Biochemist: The target is the phage gp6-like head-tail connector protein: MVVSDLTVELVADYIRADVTEETSKIINMCLQGAINYCCSYTGLEKSELDEYADMPLAVLALCAEFYDLRQFTVTTSNNVNRTTAQILDSYSKNLL

The starting antibody Fv is: VH: EVTLKESGPALVKPTQTLTLTCTFSGFSLDYGHVIVGWIRQPPGKALEWLANIWDHDNKHYNPSLKNRLTISKDTSKNQVVLTMTNMDPVDTATYYCARGDFFGIQVWGQGTMVTVSS VL: DIQMTQSPSSLSASVGDRVTITCLASEDISYNLAWYQQKPGKAPKLLIYAADFLQSGVPSRFSGSGSGTDYTLTISSLQPEDFATYYCQQYYNLPWTFGGGTKVEIK

A model of the two together, with the target as the first chain:
Amino acid sequence: MVVSDLTVELVADYIRADVTEETSKIINMCLQGAINYCCSYTGLEKSELDEYADMPLAVLALCAEFYDLRQFTVTTSNNVNRTTAQILDSYSKNLL
Amino acid sequence: EVTLKESGPALVKPTQTLTLTCTFSGFSLDYGHVIVGWIRQPPGKALEWLANIWDHDNKHYNPSLKNRLTISKDTSKNQVVLTMTNMDPVDTATYYCARGDFFGIQVWGQGTMVTVSS
Amino acid sequence: DIQMTQSPSSLSASVGDRVTITCLASEDISYNLAWYQQKPGKAPKLLIYAADFLQSGVPSRFSGSGSGTDYTLTISSLQPEDFATYYCQQYYNLPWTFGGGTKVEIK
Repeated sequence: MVVSDLTVELVADYIRADVTEETSKIINMCLQGAINYCCSYTGLEKSELDEYADMPLAVLALCAEFYDLRQFTVTTSNNVNRTTAQILDSYSKNLL
Repeated sequence: EVTLKESGPALVKPTQTLTLTCTFSGFSLDYGHVIVGWIRQPPGKALEWLANIWDHDNKHYNPSLKNRLTISKDTSKNQVVLTMTNMDPVDTATYYCARGDFFGIQVWGQGTMVTVSS
Repeated sequence: DIQMTQSPSSLSASVGDRVTITCLASEDISYNLAWYQQKPGKAPKLLIYAADFLQSGVPSRFSGSGSGTDYTLTISSLQPEDFATYYCQQYYNLPWTFGGGTKVEIK
């Protein structure tokens, strides 16, 4: 499975969310945000994310975090978890 | 309350280097999946994105200006600094700093007008 | 680069009118679109994010819609404080790009 295979339904299953018309919009927004975050963190293009076997796991973990933020009042203390950071760091181009 | 304020010279001569400082409050730029970015607007024209810096210190630049731009942060001072080299009269614009995240830009500074002329 | 084409470039309207502004992206941006309001001499203010989510504190007469490449901002009943320039912006890919703006003027 690669990042481009991820769907609202797969993300919903991962985060244990019901799929409704309203939640599918929120979940799609979280998925696109997670992909953008991974690209920003690593310096990779969206098309390059499919080249990395652990990238779908990082995207899914971010979706879970972002979905929880959308369900509750925004806080200032959300961090990428250590597993997600390790995956992203291993794929970073590190352009300085 | 989240606020950002730009500071720097209002007038710059051609070829000089522009340095702008964004001082912000109400959030931290060392965690939380947050960015501070710079956007400019020439008088009467559209907005143009310049650069972003993330809480994890990754940086992105507009490719059309990449070799002219440097962005950095000092999170102990709640500041972001933009440096733009080799200024030209076409770079005359209002320069905004802004806070955003993966959902785009949420909060803008009031902007600072920079005029580039002889 | 994703080009954002905004139309119309200007329009004249009366208080109470329904106003629509369109934004076309050169490729599918998957709802990664924001709408901003800018009054003369002021910074832009976020109205809508994710194509159709209303920012906190923004009046409910503002709404967004669209998908794929085609997006719309609607003001259901124009108020005196709504005379401004409106910009769309995509945040799907870098560089982030803005539409050319739509100036809404009093008739």

Structural biologist: All the structures and binding effects we discuss are computed, not measured.

Biochemist: With each chain numbered sequentially, what do heavy H33L and H56D do?

Structural biologist: The variant ranks lower than the starting design, which remains our reference. Heavy His33 hydrogen-bonds to target Tyr37 and Glu65, while heavy His56 rests against target Tyr37 and Tyr41. Leucine cannot make those bonds, and aspartate may suit the aromatic patch poorly, but the variant has no reliable pose to check.

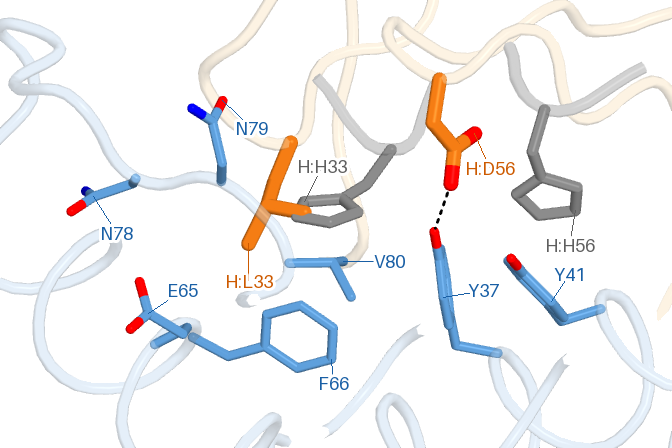
Heavy H33L and H56D near target Tyr37, Tyr41 and Glu65, with old side chains gray, new ones orange and target residues blue. These views use one predicted model apiece and draw its polar contacts as dashes; the text counts only contacts that most of the models share.

Biochemist: What about heavy H56D with N58D?

Structural biologist: That pair is predicted to diminish binding. Heavy Asn58 hydrogen-bonds to the backbone of target Ser40 and Tyr41, and aspartate lacks its donor group. Two nearby negative charges could also be costly, though the new contacts are uncertain.

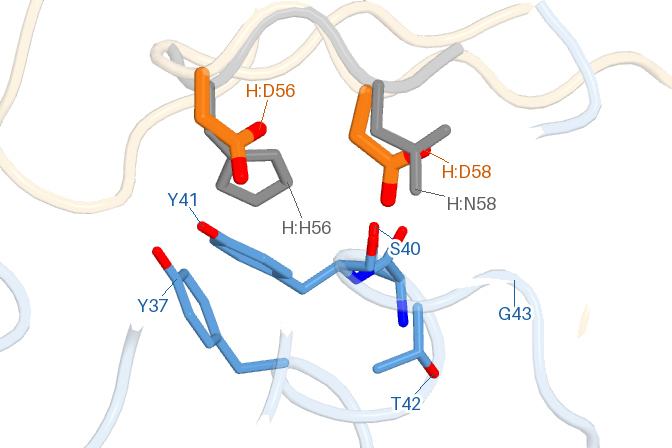
Heavy H56D and N58D, overlaid on the reference pose, near target Tyr37, Ser40 and Tyr41.

Biochemist: And heavy F102A with F103L, in CDR-H3?

Structural biologist: This variant ranks far higher and becomes the reference. Heavy Phe102 lies against target Gly33 and Phe66. Alanine keeps Gly33, meets target Tyr37 and forms a backbone hydrogen bond to target Asn36. Heavy Leu103 retains target Met29 and adds Phe72, while light Asn32 gains a hydrogen bond to target Gln32. Smaller side chains may let the loop settle against the helix, but neither mutation is tested alone.

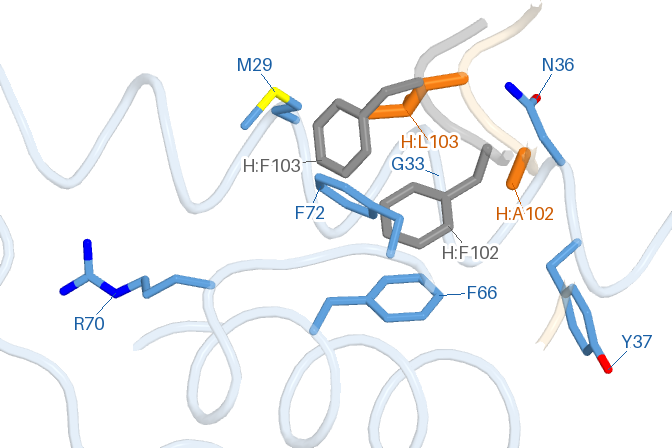
Heavy F102A and F103L beside target Met29, Gly33, Asn36 and Tyr37.

Biochemist: How does heavy H33L fare with light D52S?

Structural biologist: It ranks about level, so the reference stays. Leucine gives up the hydrogen bonds to target Tyr37 and Glu65 but adds packing against Phe66 and Val80. Light Ser52 loses aspartate's salt bridge to target Lys25. Hydrophobic contact may offset the polar losses, which also hints that heavy H56D is the liability in the first variant.

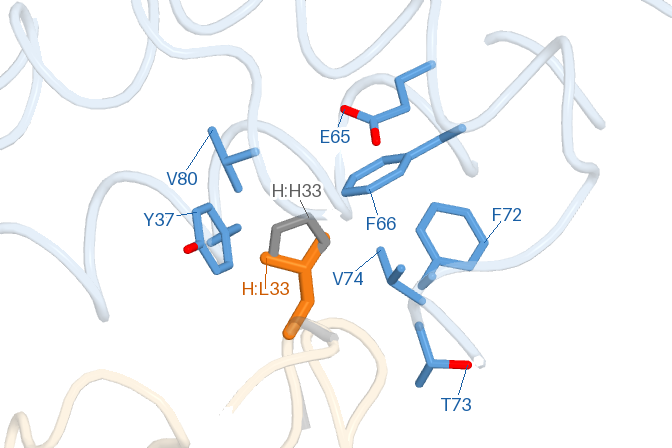
Heavy H33L among target Tyr37, Glu65, Phe66 and Val80.

Biochemist: What happens with light Y91F and Y92W, in CDR-L3?

Structural biologist: Predicted binding diminishes sharply. Light residue 91 goes from grazing target Asn36 to touching Met29. Light residue 92 leaves target Lys46 for Gln32 and a backbone hydrogen bond to Asn36. The whole pose moves, and CDR-H1 loses contacts with target Val74 and Thr75, so the new rings may fit only at a cost elsewhere.

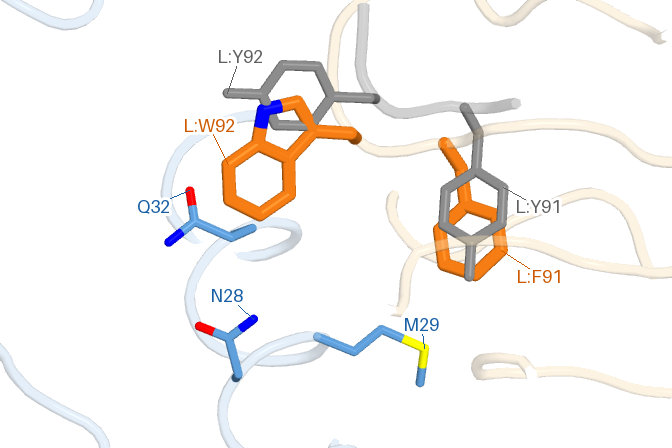
Light Y91F and Y92W near target Met29 and Gln32, with the old binder overlaid on the new pose.

Biochemist: And heavy H56F with R99Y?

Structural biologist: They rank far lower. Phenylalanine removes the polar ring nitrogens of heavy His56 beside target Tyr37 and Tyr41. Heavy Arg99 only brushes target Thr73, though it might support the shape of CDR-H3. Without a dependable pose, the cause stays open.

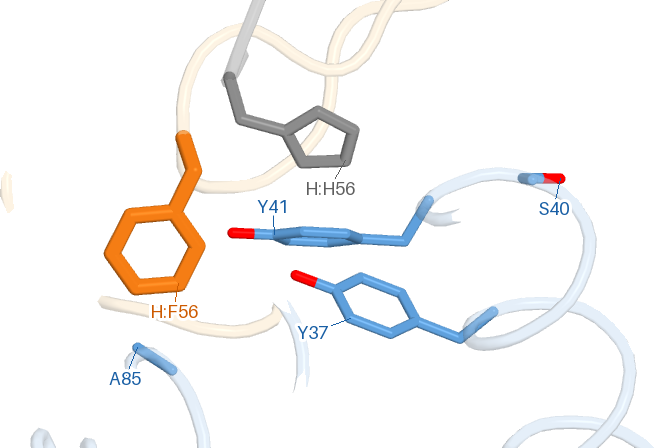
Heavy H56F beside target Tyr37, Ser40 and Tyr41.

Biochemist: Suppose heavy H56F comes with W54H instead?

Structural biologist: That too ranks far lower. Heavy Trp54, in CDR-H2, covers target Tyr37 and Ser40, and histidine offers less surface. Changing both rings around Tyr37 plausibly disrupts the fit, although the variant cannot be placed with confidence.

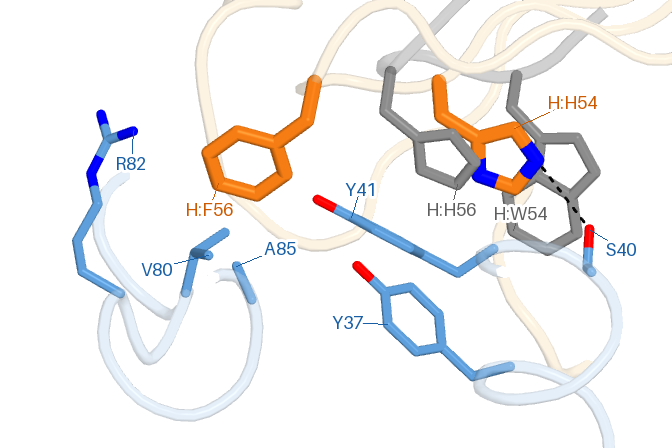
Heavy W54H and H56F near target Tyr37, Ser40 and Tyr41.

Biochemist: What of heavy H56M and D101E?

Structural biologist: They are predicted to diminish binding greatly. Flexible methionine replaces the ring against the target's two tyrosines, and glutamate lengthens a side chain that touches target Thr73. No clear pose emerges. Every replacement of heavy His56 so far accompanies a loss, but always alongside another mutation.

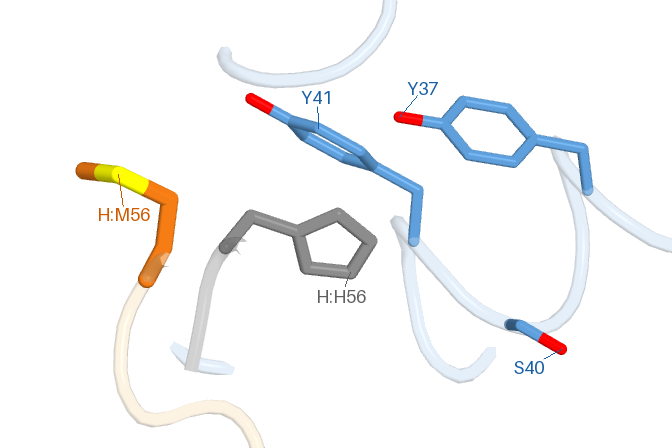
Heavy H56M, overlaid on the reference pose, near target Tyr37 and Tyr41.

Biochemist: How about heavy H33V with A102H?

Structural biologist: This variant ranks much lower. Valine still touches target Tyr37 but cannot hydrogen-bond to it or to Glu65. Heavy His102 keeps target Gly33 while losing Tyr37 and the backbone bond to Asn36. The binder also shifts and sheds CDR-H2 contacts, perhaps because it has fewer polar anchors and more bulk against the helix.

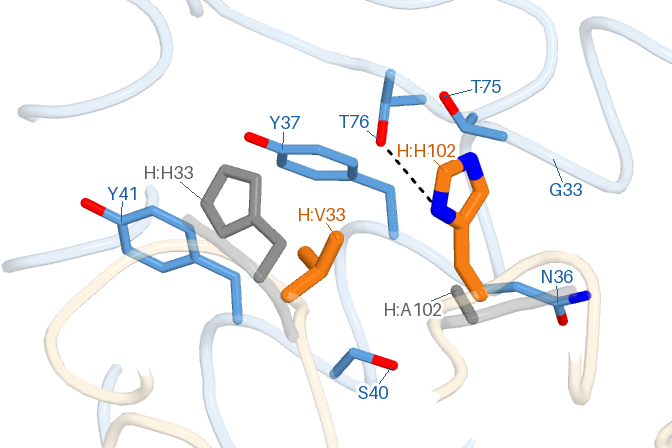
Heavy H33V and A102H near target Gly33, Asn36 and Tyr37, with the old binder overlaid on the new pose.

Biochemist: And heavy R99D with light S30D?

Structural biologist: Predicted binding falls steeply. Heavy Arg99 and light Ser30 only skim target Thr73 and Gln32, respectively, and the new pose is unresolved, so contacts don't explain it. The shift toward negative charge might contribute.

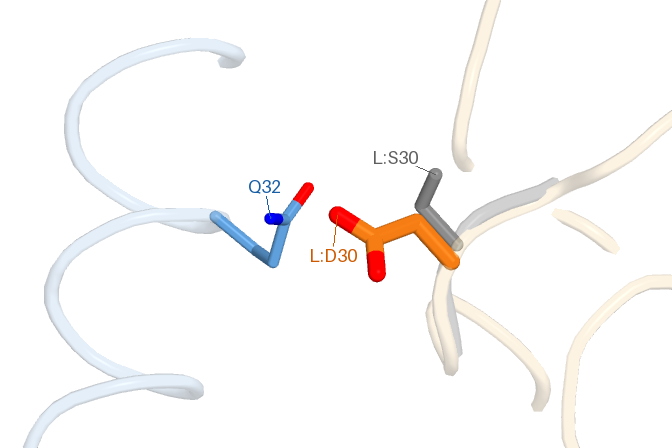
Light S30D, overlaid on the reference pose, beside target Gln32.

Biochemist: What do heavy H33Y and D55E do?

Structural biologist: They are predicted to boost binding, and this variant becomes the reference. Heavy Tyr33 keeps a hydrogen bond to target Glu65 and spreads across Tyr37, Leu62, Phe66 and Leu69. Histidine's bond to Tyr37 goes, but heavy Glu55 now supplies one, where the shorter aspartate has no lasting contact. The broader packing and longer reach together seem to outweigh lost CDR-H1 contacts with target Val74 and Thr75.

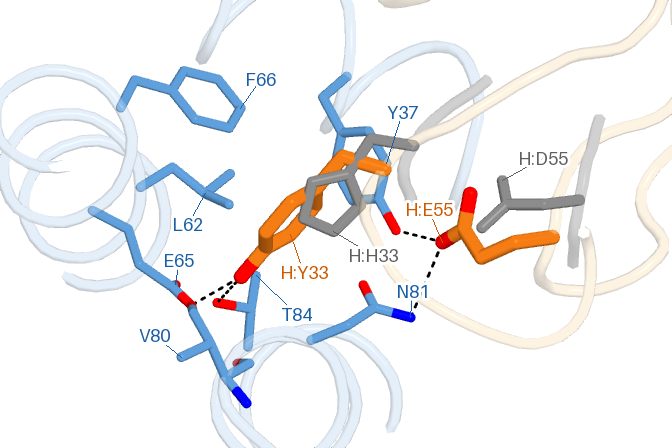
Heavy H33Y and D55E among target Tyr37, Leu62, Glu65 and Phe66.

Biochemist: What if heavy E55D and A102F restore two starting residues?

Structural biologist: The result ranks lower. Aspartate loses the hydrogen bond to target Tyr37. Phenylalanine regains target Phe66 but gives up Tyr37 and the backbone bond to Asn36. That fits a preference for reach at heavy 55 and compactness at heavy 102, without separating the two.

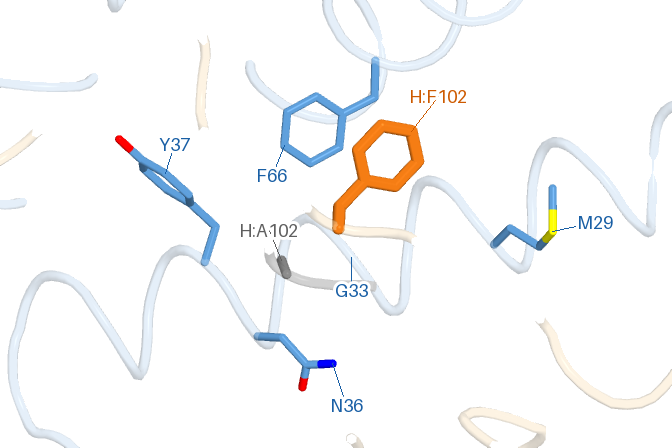
Heavy A102F near target Gly33, Asn36, Tyr37 and Phe66.

Biochemist: And light S30V with Y31I, in CDR-L1?

Structural biologist: This pair ranks higher and is carried into the reference. The old serine and tyrosine hardly reach target Gln32 and Asn28, respectively, whereas valine and isoleucine both sit against Gln32. Their branched, nonpolar side chains probably suit the methylene groups of that glutamine.

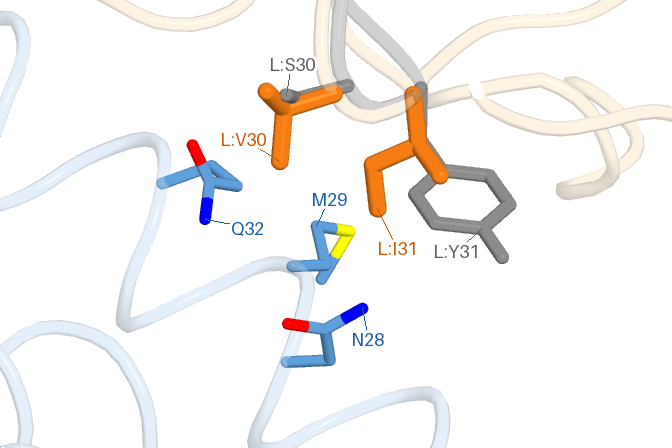
Light S30V and Y31I beside target Asn28, Met29 and Gln32.

Biochemist: How do light N32S and Y49L fare?

Structural biologist: They are predicted to diminish binding. Light Asn32 hydrogen-bonds to target Gln32 and Asn36, while serine just grazes Gln32. Light Tyr49, a framework residue, leans on target Met29, but leucine finds no stable partner. Both replacements appear too short.

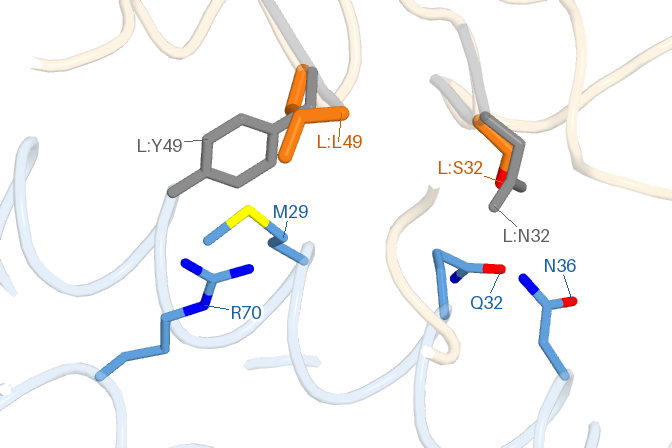
Light N32S and Y49L near target Met29, Gln32 and Asn36.

Biochemist: What about heavy H60N with light F53Q?

Structural biologist: That variant ranks lower. Heavy Asn60 loses histidine's contact with target Ser40. In CDR-L2, light Phe53 spans target Lys25, Ile26 and Met29, whereas glutamine keeps only Met29, and the salt bridge from light Asp52 to Lys25 disappears too. The rings seem to give coverage that the amides cannot.

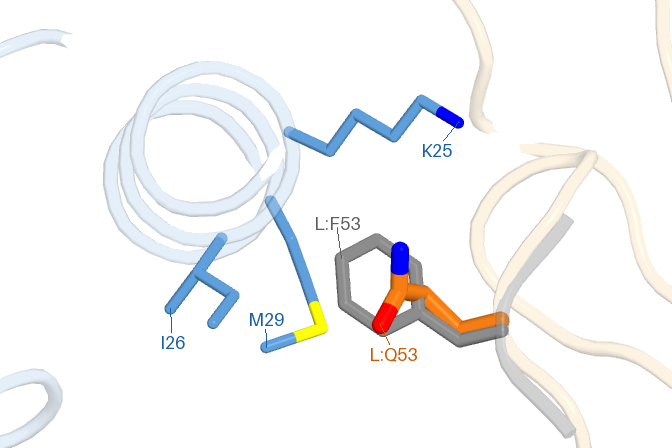
Light F53Q beside target Lys25, Ile26 and Met29.

Biochemist: Which design is best overall?

Structural biologist: The one carrying heavy H33Y, D55E, F102A and F103L with light S30V and Y31I. It ranks far higher than the start, and its interface is confidently predicted. Its sequence is: VH: EVTLKESGPALVKPTQTLTLTCTFSGFSLDYGYVIVGWIRQPPGKALEWLANIWEHDNKHYNPSLKNRLTISKDTSKNQVVLTMTNMDPVDTATYYCARGDALGIQVWGQGTMVTVSS VL: DIQMTQSPSSLSASVGDRVTITCLASEDIVINLAWYQQKPGKAPKLLIYAADFLQSGVPSRFSGSGSGTDYTLTISSLQPEDFATYYCQQYYNLPWTFGGGTKVEIK

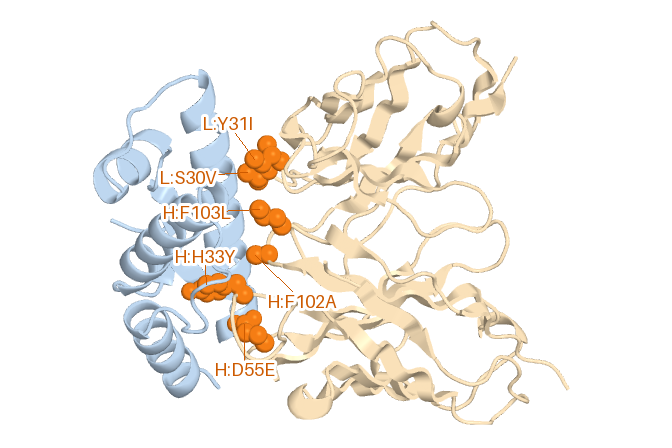
The final complex, with the target pale blue, the binder pale orange and side chains that differ from the start as orange spheres.

Biochemist: So what does this target want from a binder?

Structural biologist: The mutations come in pairs, so preferences at single positions are inferences. The predictions favor surrounding target Tyr37 with rings and hydrogen-bond partners: heavy Trp54, Glu55 and His56, plus heavy Tyr33, which also bonds to target Glu65 and covers the hydrophobic patch beside it. Heavy Asn58 and His60 hold the region around target Ser40. Facing target Gly33 and Met29, they favor alanine at heavy 102 and leucine at heavy 103 over two phenylalanines.

On the light chain, they favor branched hydrophobic residues at 30 and 31 against target Gln32, an amide at 32 bridging target Gln32 and Asn36, and aromatics at 49 and 53 over target Met29. They disfavor bulk at heavy 102, shortening the light chain's contacts at 32, 49 and 53, and the tested replacements of heavy Trp54, His56 and Arg99 or light Tyr91 and Tyr92.